Single-residue changes in a minibinder against methylenetetrahydrofolate reductase

The target was methylenetetrahydrofolate reductase from Bacillota.

Target sequence: MTCLHYNKAEIDEFANILTDAGLKNILALRGDKNPNIAEKEDFRHASDLIAYMKAKWDFCFLGACYPECHPESDDRISDVKHLKAKVNAGAEVLLSQLFFDTKLFFRFQEDCRIADINTPIIPGIMPVINASQIRRMITMCGATFPVRFQKIIHKYEDNKEALFDAGMSYALSQIIDLLVNDIDGIHLYTMNNPLVARRICEGIRNII

Starting binder sequence: MRDKFDKFFQGVDPELLEYIFELIDRGESASIVPPSPDGSSSEPDDEVTITLFKDDDESLRKFRKRGLTIRPYN

Predicted complex (target, then binder):
């Protein structure tokens, strides 16, 4: 399903429901799909949605961003230009797609700063705790796997309990690397798992 | 406020949802993100996200804040 069926009347109704409920934050995406997928060419831009809603309601708009060059993307410059358009439309916070190499995130953050994008970029972190997640990351996201992370997966992928502990430990190590470099927050992919959410969020509460 | 959003949180693990509202009550924020876009996106998904921000006054104003983030979609 595409956002082509998302007309102004439907957006107005949705915004009124959110306002009546006291909600203030909206993640604006170009599609009805994964928020980790930055921008799709077949939908008009998330910047158009932000511009329309910002003119009528007082929401904080969040946008998605992509630290690694998308396999289907022509270049980094084009991606950053589209991201700048989203920020100019009113995105106040950017939530990144997941990554496993913090050097790639810092490079992306620097590229944004060079392009005069000073909007906070919140790194997306997903603990890899089971084999289906590993296959999903390889096939759908195209994420770069550092050698250390590949070794962890190889050693533990057939031991569910060991992979859970190692995957959580790797995610915490990524988070520590980010926080000591003055990142404004952490965007955690919980996989609908209360243990993941509680262990990570409580584990970093005092260092964030 | 929680009752008004029960239909938006169908499929979210009940213990996770309870924890998310605990975080919101403490001034954190969270977002509910549906699953993979392939054909089954209409079902509640395995991806629920939590966003934690640095806790300072300027950061709080900047983000508007510390509440539930909703993804608008069809």
């Amino acid at each position: 399903m595409t956002c082509l069926h998302y007309n102004k009347a439907e957006i107005d109704e949705f915004a009124n429901i959110l306002t009546d409920a006291g909600l203030k934050n909206i993640l604006a995406l170009r599609g009805d799909k994964n928020p980790n997928i930055a921008e799709k060419e077949d939908f008009r831009h998330a910047s158009d949605l932000i511009a329309y809603m910002k003119a009528k309601w007082d929401f904080c708009f969040l946008g998605a961003c992509y630290p690694e060059c998308h396999p289907e993307s022509d270049d980094r410059i084009s991606d950053v230009k589209h991201l700048k358009a989203k920020v100019n439309a009113g995105a106040e916070v950017l939530l990144s797609q997941l990554f496993f190499d913090t050097k790639l995130f810092f490079r992306f953050q620097e590229d944004c700063r060079i392009a005069d994008i000073n909007t906070p970029i919140i790194p997306g972190i997903m603990p890899v705790i089971n084999a289906s997640q590993i296959r999903r990351m390889i096939t759908m996201c195209g994420a770069t796997f550092p050698v250390r992370f590949q070794k962890i997966i190889h050693k533990y992928e057939d031991n569910k309990e060991a992979l859970f502990d190692a995957g959580m430990s790797y995610a915490l190590s990524q988070i520590i690397d980010l926080l000591v470099n003055d990142i404004d927050g952490i965007h955690l992919y919980t996989m609908n798992n209360p243990l993941v959410a509680r262990r990570i969020c409580e584990g970093i509460r005092n260092i964030i | 406020m929680r009752d008004k959003f029960d239909k938006f949180f169908q499929g979210v693990d009940p213990e996770l949802l309870e924890y998310i509202f605990e975080l919101i009550d403490r001034g954190e924020s969270a977002s509910i993100v549906p699953p993979s876009p392939d054909g089954s996106s209409s079902e509640p998904d395995d991806e629920v996200t939590i966003t934690l921000f640095k806790d300072d006054d300027e950061s709080l104003r900047k983000f508007r804040k510390r509440g539930l983030t909703i993804r608008p979609y069809n």

All structures were predicted, and every binding outcome was computed from the modelled interface rather than measured.

The first variant changed F to I at position 63, a binder loop site that lay against target V93 and P120. Predicted binding was about the same, and the starting sequence remained the working design. I63 kept V93 but lost P120, suggesting that a smaller hydrophobic group sufficed.

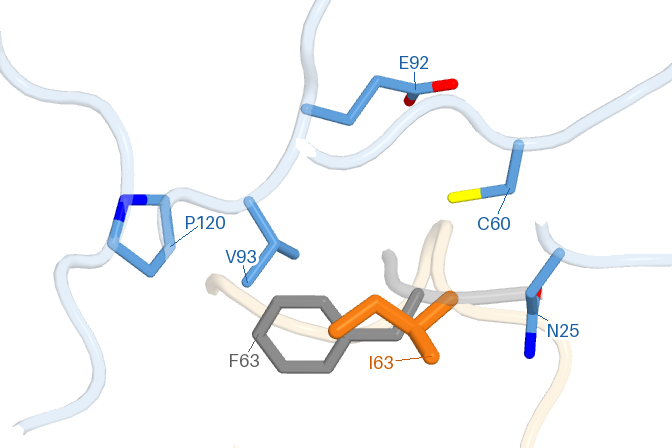
F to I at position 63, with the old side chain gray, the new one orange and target residues, including V93 and P120, blue. These views use one predicted model apiece and draw its polar contacts as dashes; the description keeps to bonds found in a majority of the models.

In the same loop, K to H at position 62 replaced a lysine touching target P120. This made little difference to predicted binding and was not kept. H62 instead hydrogen-bonded to target E92, perhaps an even trade.

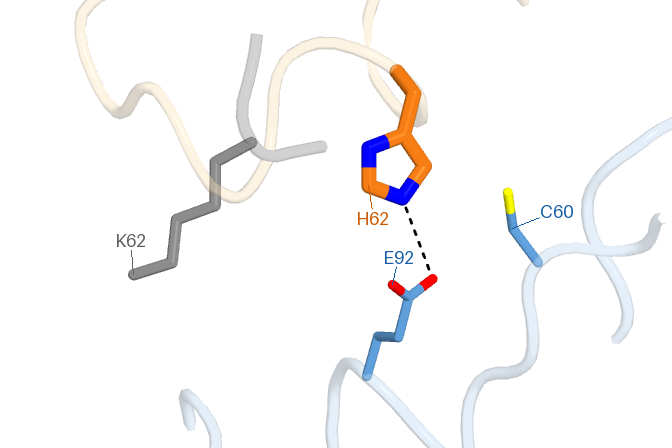
K to H at position 62 near target C60 and E92, with the old binder overlaid on the new pose.

Y to W at position 19 altered a residue of the binder's second helix that contacted target A197, R198, C201 and E202 and hydrogen-bonded to E202. The change was predicted to weaken binding and was discarded. W19 lost E202, and the salt bridges from binder E22 to target R198 and binder R26 to target E202 disappeared. The bulkier ring, lacking tyrosine's hydroxyl, probably disturbed this polar network.

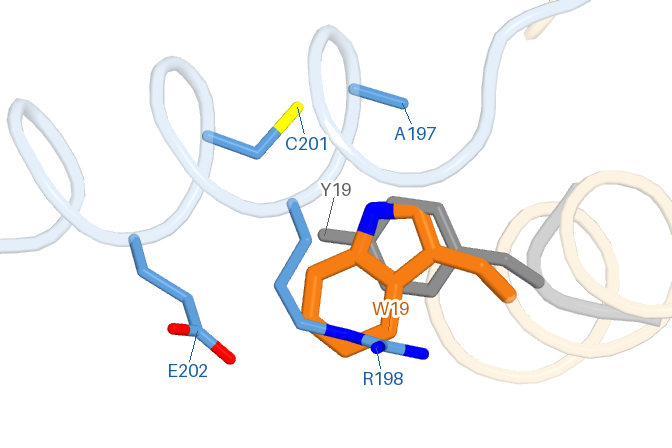
Y to W at position 19, with target A197, R198, C201 and E202.

P to Y at position 37 involved a loop residue with no stable target contact. Expected binding was similar, and proline stayed. Binder P44 gained contact with target R136, but the tyrosine itself found no lasting partner, apparently lying too far away.

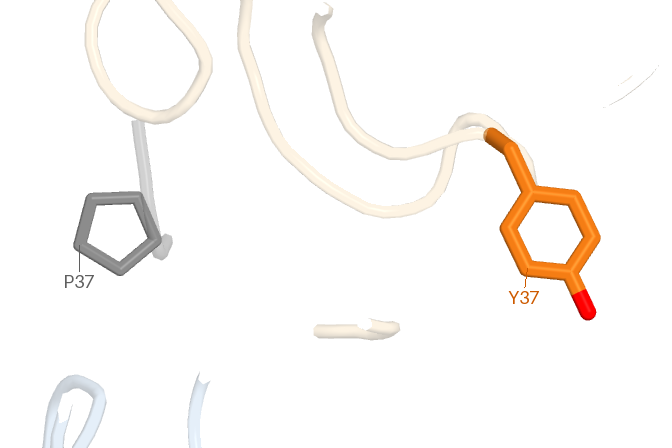
P to Y at position 37, with the old binder overlaid on the new pose and no target residue near enough to show.

L to W at position 16 enlarged a second-helix side chain resting on target N192 and P194. The variant was expected to bind about as well and was set aside. W16 added contacts with target T190 and A197 and a hydrogen bond to N192. However, the binder shifted, and its G11 and D13 backbones lost their hydrogen bonds to N192, so gains and losses may have cancelled.

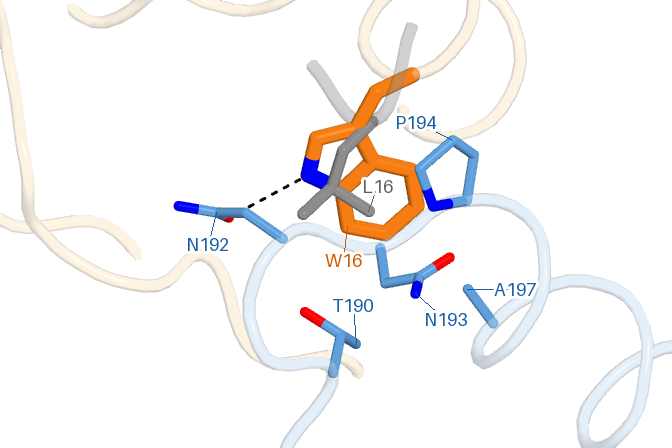
L to W at position 16, with target T190, N192, P194 and A197.

In the binder's third strand, Y to W at position 73 replaced a residue that only grazed target Y6. Predicted binding hardly moved, and tyrosine was retained. W73 merely brushed target T2 and F14, so the larger ring probably buried little extra surface.

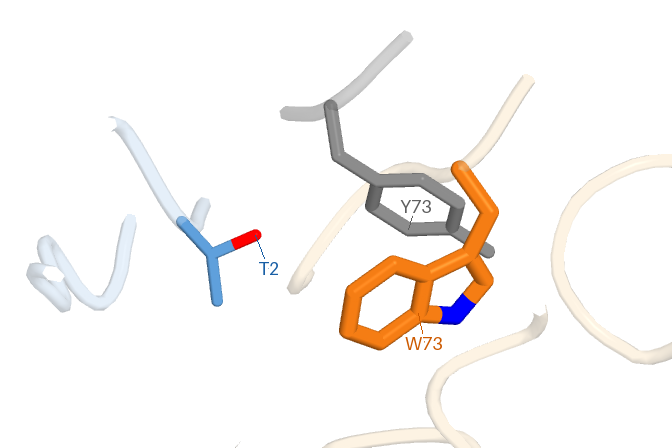
Y to W at position 73 near target T2, with the old binder superimposed on the new pose.

I to H at position 50 affected a second-strand residue that touched target T190 and C201 and shared a backbone hydrogen bond with L188. This variant was expected to be a weaker binder and was dropped. H50 kept only the C201 contact, the binder moved, and its R26 lost the salt bridge to target E202. A polar ring likely fitted poorly where a branched, strand-favoring hydrophobic residue had supported backbone pairing.

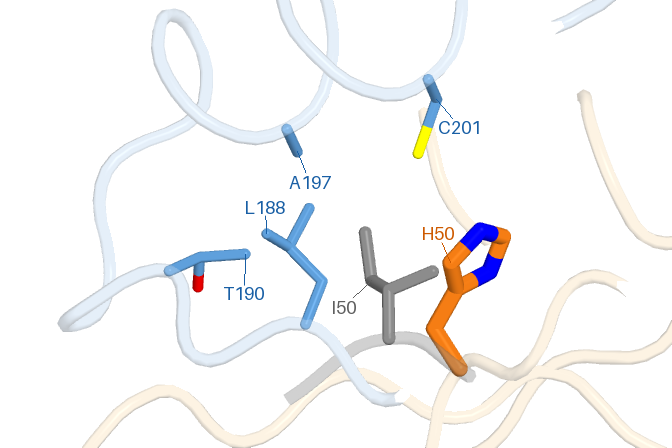
I to H at position 50, with target L188, T190, A197 and C201.

K to R at position 65 exchanged a loop residue whose backbone hydrogen-bonded to target N25. Modelled binding was essentially unchanged, so lysine stayed. R65 preserved that bond, touched target K24 and C60, and formed a salt bridge and a hydrogen bond with D58. These added contacts did not explain the lack of benefit.

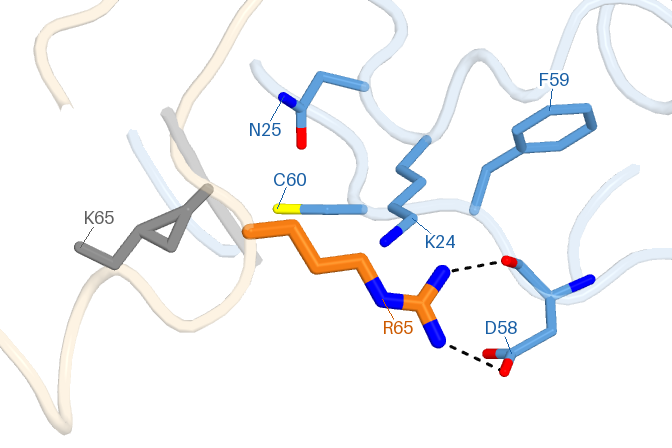
K to R at position 65, with target K24, N25, D58 and C60.

D to A at position 46 removed a loop charge that had no consistent target partner. The change was predicted to be neutral for binding and was not adopted. A46 only skimmed target N192, and the carboxylate appeared dispensable.

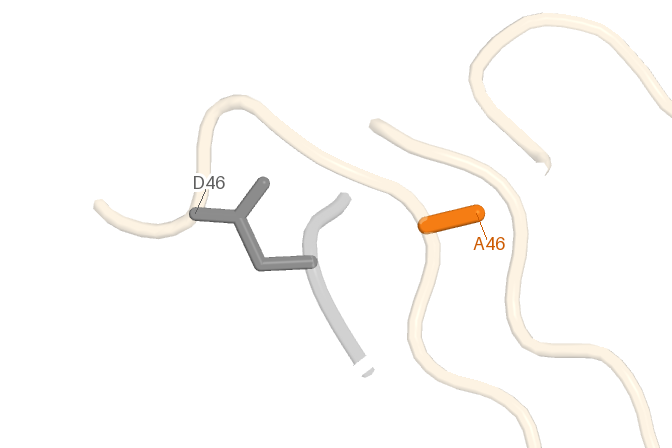
D to A at position 46, with the old binder overlaid on the new pose and no target residue within drawing range.

L to N at position 23 replaced a second-helix leucine in light contact with target C201 and E202. It was predicted to weaken binding, and leucine was retained. N23 hydrogen-bonded to target R205, but the binder repositioned, separating its Y19 from target E202 and breaking the bridge between its E22 and target R198. Despite its sparse contacts, leucine may have helped seat the helix.

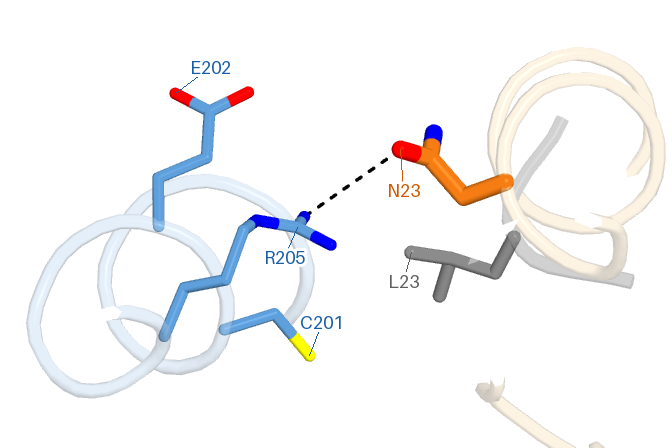
L to N at position 23, with target C201, E202 and R205.

R to N at position 66 shortened a loop residue that scarcely reached target N25. The variant was expected to be a stronger binder and became the working design. N66 lay against target K24 and N25 and hydrogen-bonded to N25. Binder K62 gained a salt bridge to target E92, while binder R64 lost one to target D58. A short, neutral amide probably suited the surface beside positively charged K24 better than arginine did.

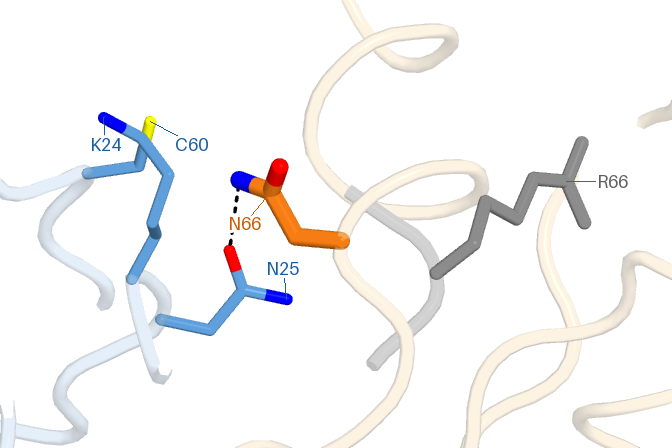
R to N at position 66 near target K24, N25 and C60, with the old binder overlaid on the new pose.

With N66 in place, S to E at position 42 altered a loop residue that brushed target M140. Predicted binding stayed level, and the change was left out. E42 made no persistent contact, so its charge seemingly had nothing to pair with.

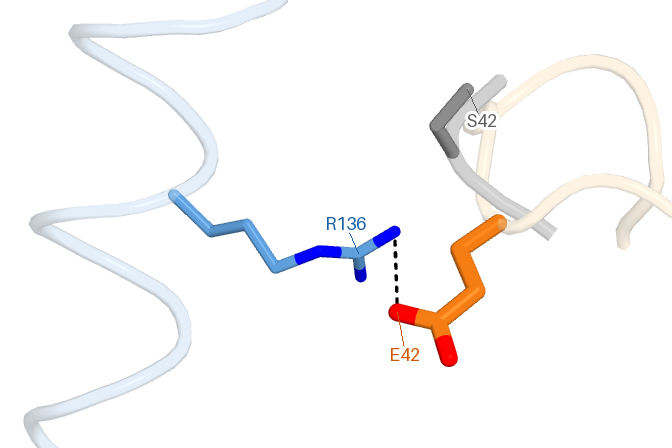
S to E at position 42 near target R136, with the old binder superimposed on the new pose.

E to Y at position 43 replaced the neighboring loop residue, which lacked a stable target contact. Expected binding was comparable, and glutamate remained. Y43 rested against target M140, but this contact from a possibly mobile loop appeared to add little.

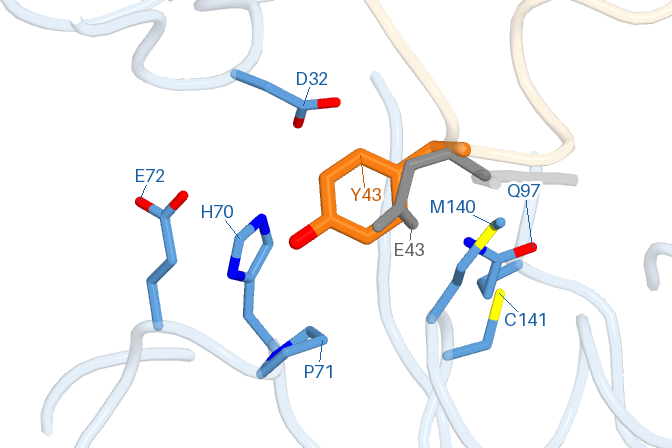
E to Y at position 43, with target residues including Q97, M140 and C141.

L to R at position 52 changed a second-strand residue nestled against target C201, I204 and I208, with its backbone bonded to that of I186. The variant was expected to be a weaker binder and was discarded. R52 preserved the backbone bond but lost I204, and binder K54 and F63 also lost contacts. Placing a charge in this hydrophobic patch was the likely cost.

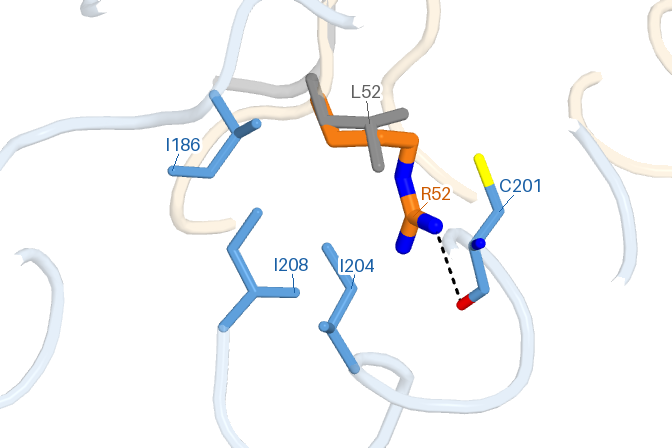
L to R at position 52, with target I186, C201, I204 and I208.

In the binder's first helix, F to M at position 5 replaced a ring lying on target A21 and L23. Binding was predicted to be much the same, and phenylalanine stayed. M5 reached the same residues, suggesting that the site did not require an aromatic group.

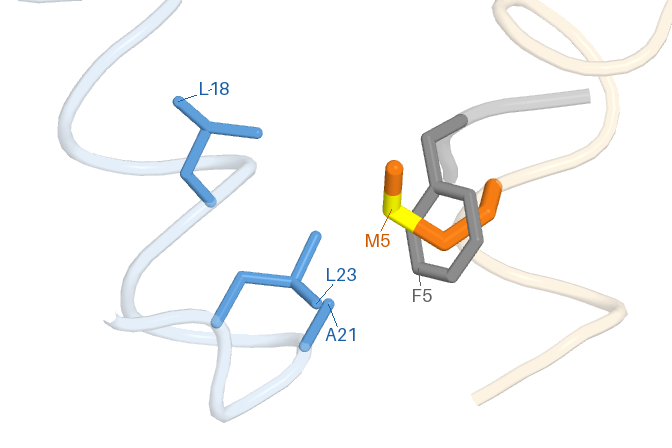
F to M at position 5, with target L18, A21 and L23.

P to I at position 72 replaced a third-strand proline that touched target M1 and F14. The change was predicted to strengthen binding and joined N66 in the working design. I72 contacted target F14, I26, L49 and M53 and formed backbone hydrogen bonds with L27 and L29. Proline lacks a backbone NH, so isoleucine probably both extended the strand pairing and filled a hydrophobic pocket. Elsewhere, binder K4 gained a hydrogen bond to target A21.

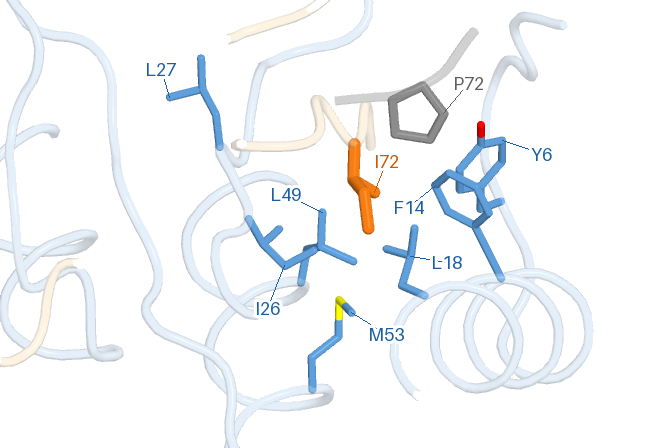
P to I at position 72 near target F14, I26, L27, L49 and M53, with the old binder overlaid on the new pose.

On that background, K to R at position 4 exchanged the first-helix lysine bonded to the backbone of target A21. This was predicted to weaken binding and was not kept. R4 lost the bond and only grazed A21. Although the charge was conserved, the broader guanidinium group may not have matched the geometry.

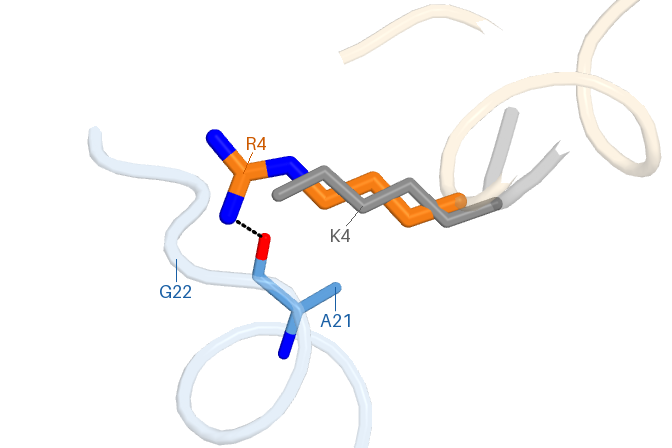
K to R at position 4, with target A21 and G22.

T to S at position 49 removed a methyl group from a second-strand residue contacting target H187, L188 and Y189. Predicted binding was about equal, and threonine was retained. S49 still touched Y189 and now hydrogen-bonded to H187, which may have offset the reduced packing.

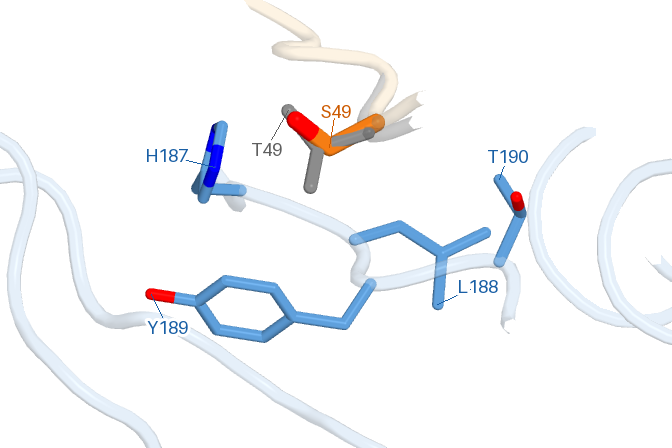
T to S at position 49, with target H187, L188, Y189 and T190.

The best design overall carried R to N at position 66 and P to I at position 72, and was expected to be a stronger binder than the starting design.

Final binder sequence: MRDKFDKFFQGVDPELLEYIFELIDRGESASIVPPSPDGSSSEPDDEVTITLFKDDDESLRKFRKNGLTIRIYN

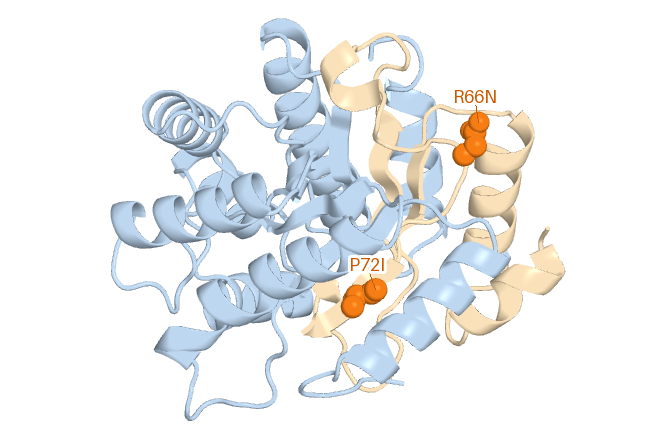
The final complex, with the target pale blue, the binder pale orange and side chains that differ from the start as orange spheres.

The predictions favored a binder that paired its strands with the target backbone and backed that pairing with hydrophobic side chains. Binder residues 48 to 54 ran along target D184 to T190, with I50 and L52 against the patch around target C201. Binder residues 70 to 74 ran along target N25 to G31, where position 72 favored a hydrophobic residue with a free backbone NH. On the binder's second helix, the preferred arrangement had tyrosine at 19 and leucine at 23, with E22 and R26 bridging to target R198 and E202. Lysine was favored over arginine at position 4, as was asparagine at 66, although the direct contacts of N66 did not persist in the final model.

The changes to avoid, by these predictions, were polar or charged replacements at binder positions 23, 50 and 52, tryptophan at 19, and proline within the pairing strand at 72. Positions 5 and 63 tolerated another hydrophobic residue, while the loop changes at 37, 42, 43, 46, 62 and 65 brought no predicted gain, even when they added contacts.